An antibody Fv against SoxS: what the interface prefers

The target was the regulatory protein SoxS from Rhodobacterales, possibly a single domain of it. The site combined a stretch of strand with neighbouring loops and a helical face, presenting exposed backbone, hydrophobic patches and charges of both signs.

Target sequence: MHLLKPLIFAASVSVLAAGTDHAVAEPQLIMVDQPGCIYCERWEAEIGPAYPKTAEGQFAPLLRADLREGPPDGVSYARRVTFTPTFILIEDGTELARLDGYPGEDFFWPLLTRLLTENTDFASQKPAETVQN

Starting Fv: VH: EVQLQESGPSLVKPSQTLSLTCSVTGDFIMFTEWSWIRKFPGNKLEYMGYIDGAGDTSYHPSLKSRISITRDTSKNQYYLQLNSVTTEDTATYYCARYIGDYWGQGTSVTVSS VL: DIVLTQSPATLSVTPGDSVSLSCRASQSVKNYLHWYQQKSHESPRLLIKYRKHRGSGIPSRFSGSGSGTDFTLSINSVETEDFGMYFCQQTVTDSRTFGGGTKLEIK

Structure prediction before any mutation:
């Protein structure tokens, strides 16, 4: 009896939500660190607390990786990492770009935003699109 | 507004060293990867190598014995040296940021006696 | 070393046509494959990086697809400024090999 369910919306939304294959990638930022890394400690103090609260950090959540243990499972770096910190932008297990080192708080944010806007769909400050209910 | 500009000789004799400079404006060379690429007559591109933000280098295996890439961060420049050139090194040489999101205009180098 | 084979070597089309350019790798390059355009007397221009990501300022008529060993650059509705050489590149190995190129020319 109810053969009619107006599920047109649900089917469309499902396909949109899945988007692609099951390994749908959201961008992530990997911070490669190691014990005793002084500039890694500065990043953690100066950027770390704010990072997950920013548009950048919500778009590309942080994942920490150890220099000596190599890439996390399912991740491939485009080249060796030879020092820390190194920040690597990953999507679907593939490196898209990296920032070699921590340049200090004042330079980190604009360099990260550039990394995201040049390599992903990230758009900092889109007034018309930032309205989300 | 990142700009790269190659400079150096347009003619080099066989067995000499080719030295080129890439001058960068609108970015700092110490935070990303910077590359040299060349294009041979006949439209063949060859990746030569890079220097990264830590100053570490990687080179094409066939060039490894005679190539050197260095930098001077105070001048915001990086350099190519190719030793023992032959006529087969005649090409247009490009500097590029990263995998080529910005390129220099290229400089034509002829190796001829 | 990884060989990248591009086909066709030359592709003649009329503006408005849609085309596909092929790049085949001799072994897997995962997603580390990039596409460049080079017009006469100009520097190469990055079109597509990491299989599918358009470079900055690249029109949406350019798209990349494929994975592993078989990659395609698609141009929907070719425009007159699109004629020139197209190269693929792998960056999995230190040689970072380029393909031999496809020339896109006006019919």

All structures and binding effects described here were computed, and none was measured. Numbering runs sequentially along each chain, without an antibody numbering scheme. Binder residues are labelled heavy or light, and unlabelled residues belong to the target. Each variant was built on, and compared with, the best design up to that point, called the current lead.

Variant 1. In light R51G + light R96K, the first arginine had only grazed D92, while the second had sat near the like-charged R79. When this pair was tried, modelled binding dropped sharply. The Fv could not be placed reliably, so there were no new contacts to interpret. Lysine kept the positive charge, and glycine may have loosened CDR-L2, but neither change could be singled out.

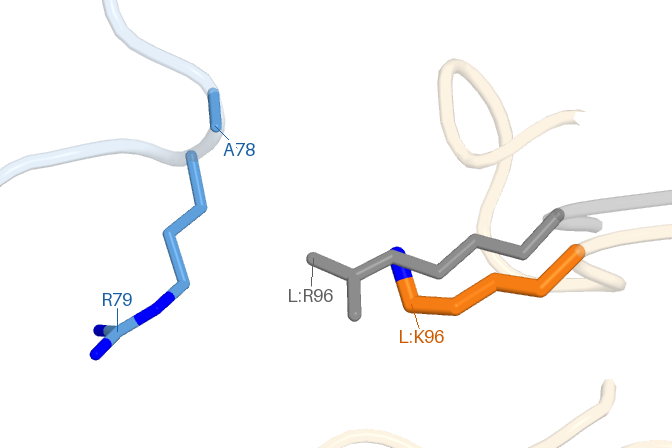
Light R96K is shown near A78 and R79, with the old side chain gray, the new one orange and target residues blue. These views use one predicted model apiece and draw its polar contacts as dashes; the text follows the consensus of the predictions, so the two can differ.

Variant 2. Heavy G53F + light Y32H replaced a glycine whose backbone hydrogen-bonded to D100, and a tyrosine that lay against S76, A78, T94 and E95, hydrogen-bonding to S76 and the E95 backbone. There was reason to expect much weaker binding. No dependable binding geometry emerged. A phenyl ring might crowd the close approach to D100, and histidine lacks the reach of tyrosine, so either could have contributed.

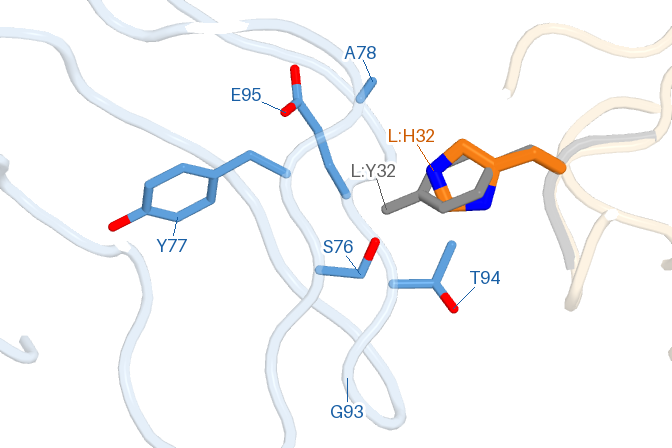
Light Y32H, overlaid on the earlier design's pose, is shown with S76, A78, T94 and E95.

Variant 3. Heavy Y98E removed a CDR-H3 tyrosine that had rested on A97 and hydrogen-bonded to its backbone. Predicted affinity improved, and this became the current lead. The glutamate made no persistent contact, and light K49 stopped packing against N119, so the contacts did not explain the gain. The tyrosine's interactions were apparently dispensable.

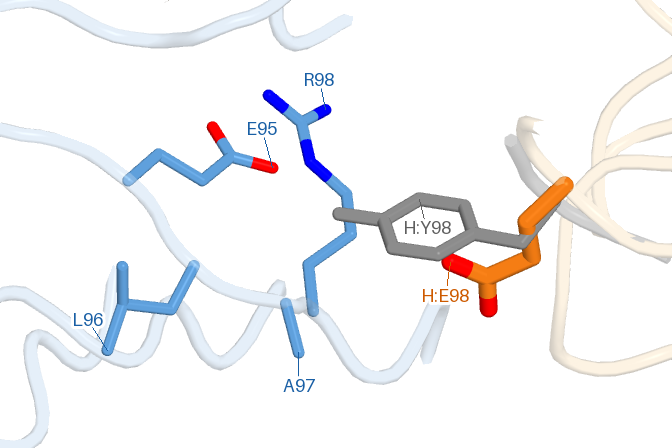
Heavy Y98E is shown beside target residues E95 through R98.

Variant 4. Light H53F changed a CDR-L2 histidine that had leaned on L96. The calculation suggested poorer binding, and the change was set aside. Phenylalanine reached E91 as well as L96, and light Y32 found the Y77 backbone. However, light Y32 lost its packing with T94 and its bond to the E95 backbone, and light K49 lost its bond to the E118 backbone. In this background, those losses may have outweighed the extra packing.

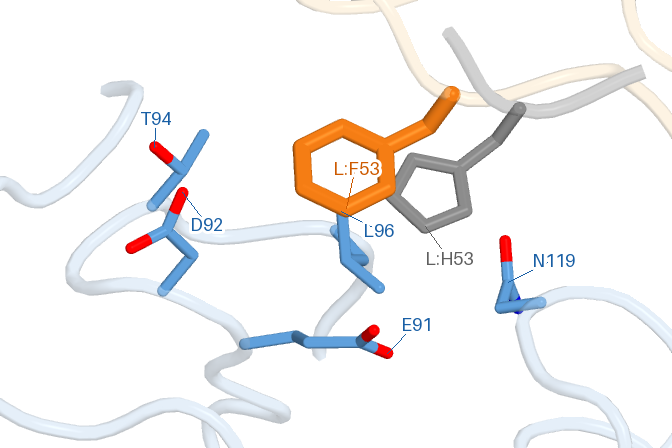
Light H53F is shown with E91, T94 and L96.

Variant 5. Light N31K replaced a CDR-L1 asparagine that had both packed against and hydrogen-bonded to T94. Binding was predicted to be impaired, so the current lead stayed. The lysine only brushed D92 and T94, and light Y32 ceased to pack against S76. Here the long, flexible side chain seemed to give up a well-placed polar contact without securing a salt bridge in return.

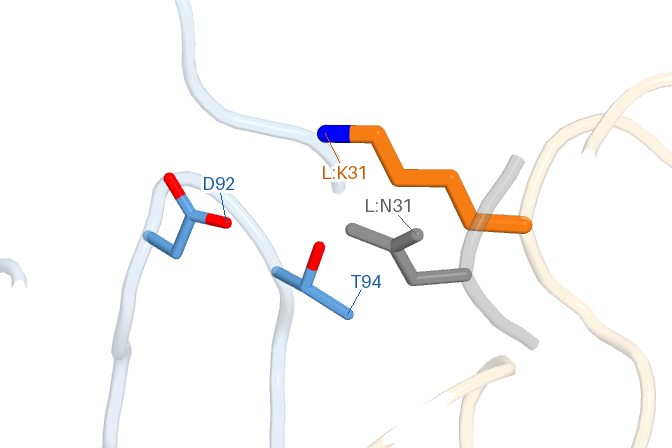
Light N31K is shown next to D92 and T94.

Variant 6. Heavy Y50D + light N31K combined the same change opposite T94 with removal of a CDR-H2 tyrosine that had lain against R79. By the model, this variant should bind far less tightly than the current lead. The aspartate did not engage R79, despite its complementary charge. The lysine touched T94 and bonded to the D92 backbone, while light Y32 traded its bonds to S76 and E95 for one to Y77. Since light N31K alone had cost less, losing the aromatic support for R79 probably added to the damage.

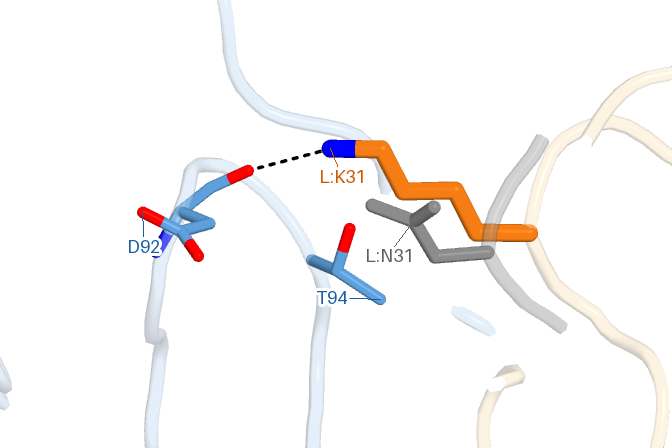
Light N31K is shown in this double variant with D92 and T94.

Variant 7. Heavy E33D shortened a CDR-H1 glutamate that had packed against R79 and formed a salt bridge with it. With this change, modelled binding fell, and the glutamate was kept. Aspartate preserved the bridge but lost the packing and sat near the like-charged D100, while heavy F31 lost contact with L99. The extra methylene of glutamate probably let it reach R79 with less repulsion from D100.

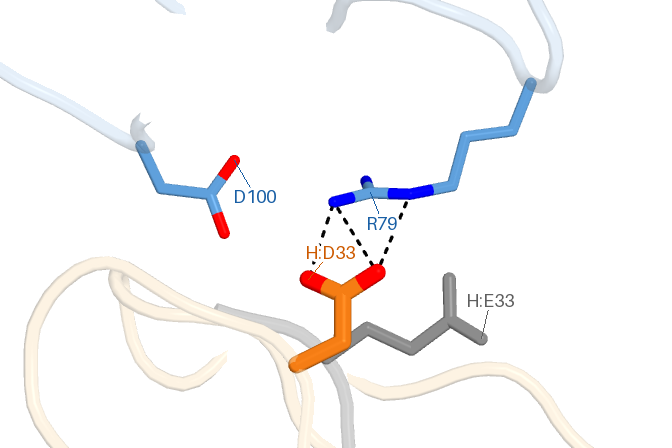
Heavy E33D is shown with R79 and D100.

Variant 8. Heavy D27S + heavy Y50D removed a salt bridge to R114 together with the tyrosine against R79. Weaker binding was expected, and neither change was retained. Neither new residue held a lasting contact with the target. Each target arginine had lost a partner, which plausibly accounted for the decline, although the cost could not be divided between them.

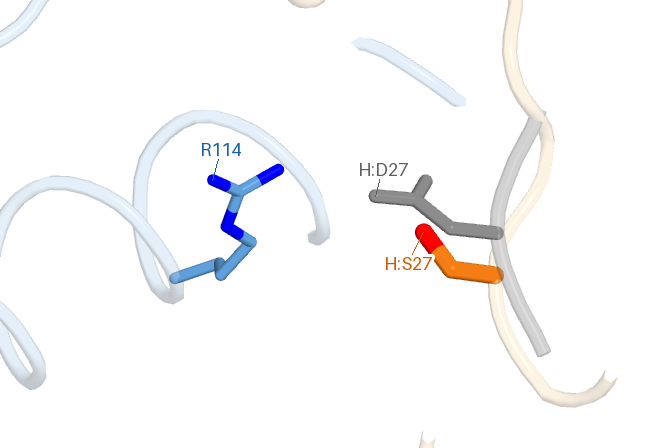
Heavy D27S is shown opposite R114.

Variant 9. Heavy D56I replaced a CDR-H2 aspartate that had hydrogen-bonded to T82. Computed affinity was about the same, and the current lead stood. Isoleucine packed against T82 instead. Threonine offers both a hydroxyl and a methyl group, which may be why a polar and a nonpolar partner served about equally well.

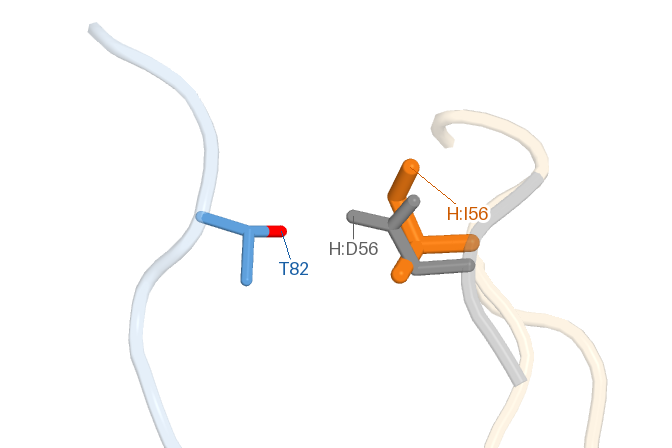
Heavy D56I is shown beside T82.

Variant 10. Heavy T32F + heavy G53F put rings in place of a CDR-H1 threonine that had skimmed R98, D100 and R114, and of the glycine bonded to D100. The prediction pointed to much poorer binding. The complex had no trustworthy arrangement to inspect. Crowding near D100 was a reasonable suspicion, particularly as heavy G53F had also been part of variant 2, but heavy T32F was never tested alone.

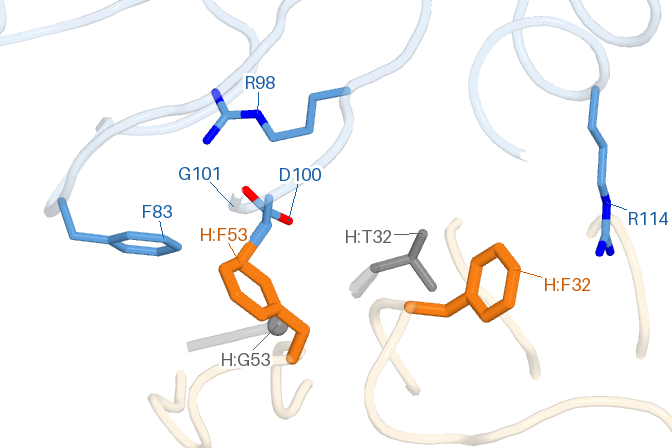
Heavy G53F and heavy T32F are shown with F83, R98, D100 and R114.

Variant 11. Heavy T32R + heavy R97K changed that same loosely engaged threonine and a CDR-H3 arginine that had bridged to E118 while lying near the like-charged R114. Modelled binding improved, and both changes entered the current lead. Heavy R32 hydrogen-bonded to the R98 backbone and formed a salt bridge with E118. Heavy K97 kept its own bridge to E118 without the close approach to R114. Heavy G26 and heavy D27 also gained contacts with R114, although heavy D27 now lay near E118, heavy F31 left L99 and light Y32 lost its bond to E95. Better placement of positive charge around E118 was a likely reason, with credit belonging to the pair.

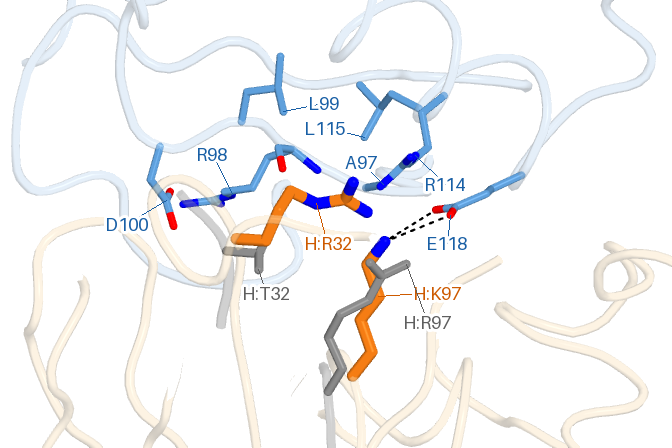
Heavy T32R and heavy R97K are shown with R98, R114 and E118.

Variant 12. Heavy G53E + light Y32K replaced the glycine at D100 and the tyrosine, which by then rested on S76 and A78 and hydrogen-bonded to S76 and the Y77 backbone. The model indicated that this variant should bind much less tightly than the current lead. Its placement on the target was too uncertain to read. Glutamate would bring bulk and like charge toward D100, while lysine would lack the flat ring that had covered the target loop.

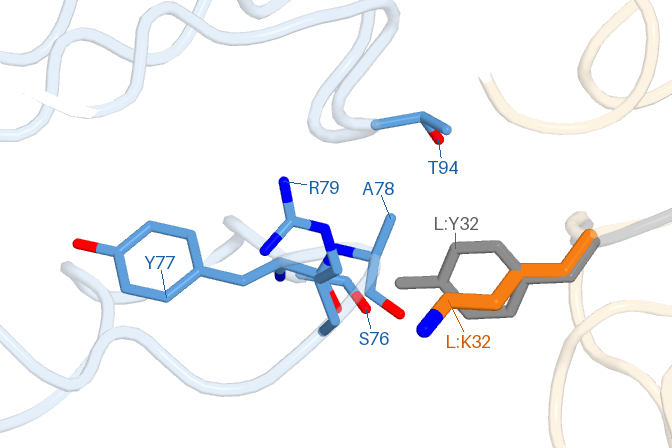
Light Y32K, overlaid on the earlier design's pose, is shown with S76, Y77, A78 and R79.

Variant 13. Heavy E33Y + heavy G53L changed the glutamate bridging to R79 and the glycine bonded to D100. In the model, binding dropped steeply. Tyrosine packed against R79 and leucine against F83 and D100, but the salt bridge and backbone bond they replaced were gone. The Fv shifted, gaining light-chain contacts with E91, T94 and E95 while heavy G26 and heavy D27 lost their recent gains at R114. Added packing seemed a poor substitute for the polar anchors.

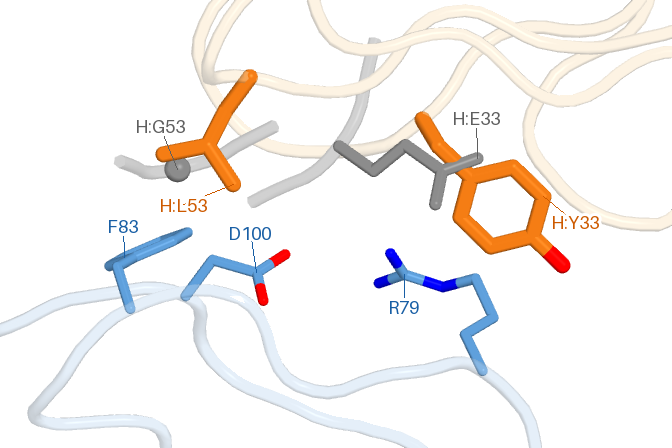
Heavy G53L and heavy E33Y are shown with R79, F83 and D100.

Variant 14. Heavy G53R + heavy D101L altered the same glycine and a CDR-H3 aspartate that had only just reached N119. There were grounds to expect far weaker binding. No credible complex was obtained, even though arginine could in principle pair with D100. Aromatic, aliphatic, acidic and basic replacements of heavy G53 had now all accompanied large predicted losses. Lack of room was the simplest inference, though each had come with another change.

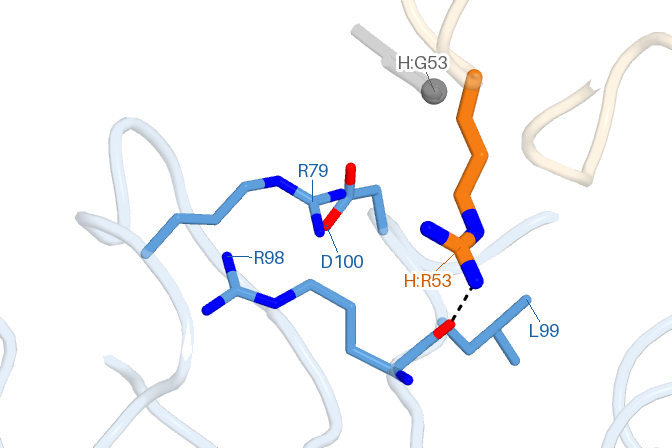
Heavy G53R is shown with R79, R98, L99 and D100.

Variant 15. Heavy M30A + light H53F trimmed a CDR-H1 methionine with no regular target contact and replaced the histidine, which now touched both E91 and L96. Predicted affinity rose, and this became the current lead. Alanine likewise made no lasting contact, but phenylalanine spread across E91, T94 and L96, and heavy R32 gained packing with L99. Light H53F alone had been unfavorable in variant 4, so its value appeared to depend on context. Heavy M30A, the changes from variant 11, or both might have made the difference.

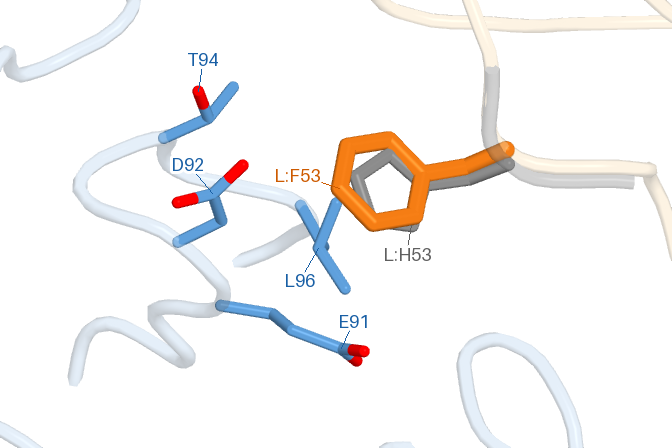
Light H53F is shown in this background with E91, D92, T94 and L96.

Variant 16. Heavy A54G + light N31K removed a methyl group that had rested on F83 and an asparagine that by now scarcely touched T94. The calculation suggested essentially unchanged binding, and the current lead was kept. Glycine made only glancing contact with F83 and D100, whereas lysine packed against T94 and hydrogen-bonded to S76, T94 and the G93 backbone. A gain and a loss may have cancelled. The asparagine also had less to give up than in variants 5 and 6.

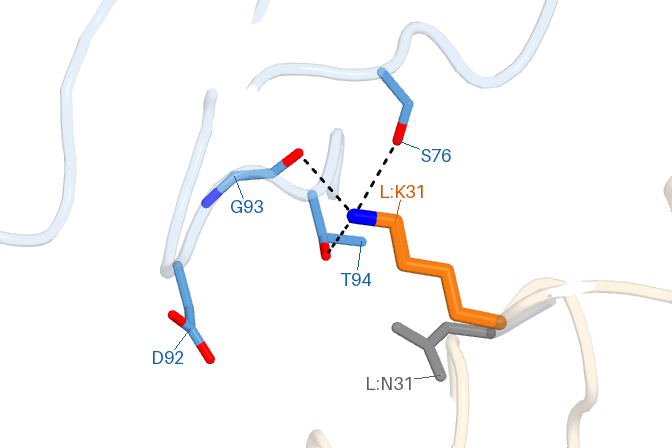
Light N31K is shown in this background with S76, D92, G93 and T94.

The best design overall was variant 15, carrying heavy M30A + heavy T32R + heavy R97K + heavy Y98E + light H53F. It was predicted to bind far better than the starting Fv, and its interface was modelled with confidence.

Final Fv: VH: EVQLQESGPSLVKPSQTLSLTCSVTGDFIAFREWSWIRKFPGNKLEYMGYIDGAGDTSYHPSLKSRISITRDTSKNQYYLQLNSVTTEDTATYYCAKEIGDYWGQGTSVTVSS VL: DIVLTQSPATLSVTPGDSVSLSCRASQSVKNYLHWYQQKSHESPRLLIKYRKFRGSGIPSRFSGSGSGTDFTLSINSVETEDFGMYFCQQTVTDSRTFGGGTKLEIK

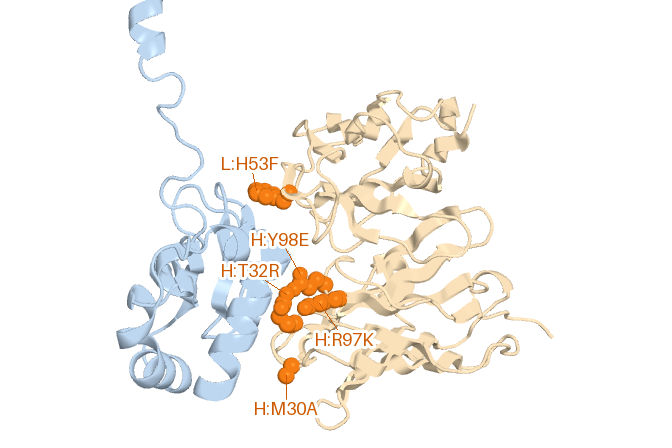
The whole final complex is shown with the target pale blue, the binder pale orange and the side chains that differ from the start as orange spheres.

Against this target, the predictions favored a heavy chain that met the charged residues with side chains of the right length. R79 was best served by glutamate at heavy 33 and the ring of heavy Y50, alongside the salt bridge from heavy D52. E118 suited arginine at heavy 32 together with lysine at heavy 97, and R114 paired with aspartate at heavy 27. Backbone hydrogen bonds from heavy F31 and heavy G53 held D100, with glycine the preferred residue at heavy 53. On the light chain, the models favored aromatics, with light Y32 at the loop around Y77, and light Y50 and light F53 over T94 and L96, although the phenylalanine was favored only in the final background. Heavy 56 accepted a polar or a nonpolar side chain, and heavy 98 did better with glutamate than with tyrosine.

The predictions argued against bulk at heavy 53, a shorter acid at heavy 33, aspartate at heavy 50, and lysine at light 31 while the asparagine was engaged with T94. Replacing light Y32, or light R51 and light R96 together, also looked risky, though these changes were only tested in pairs.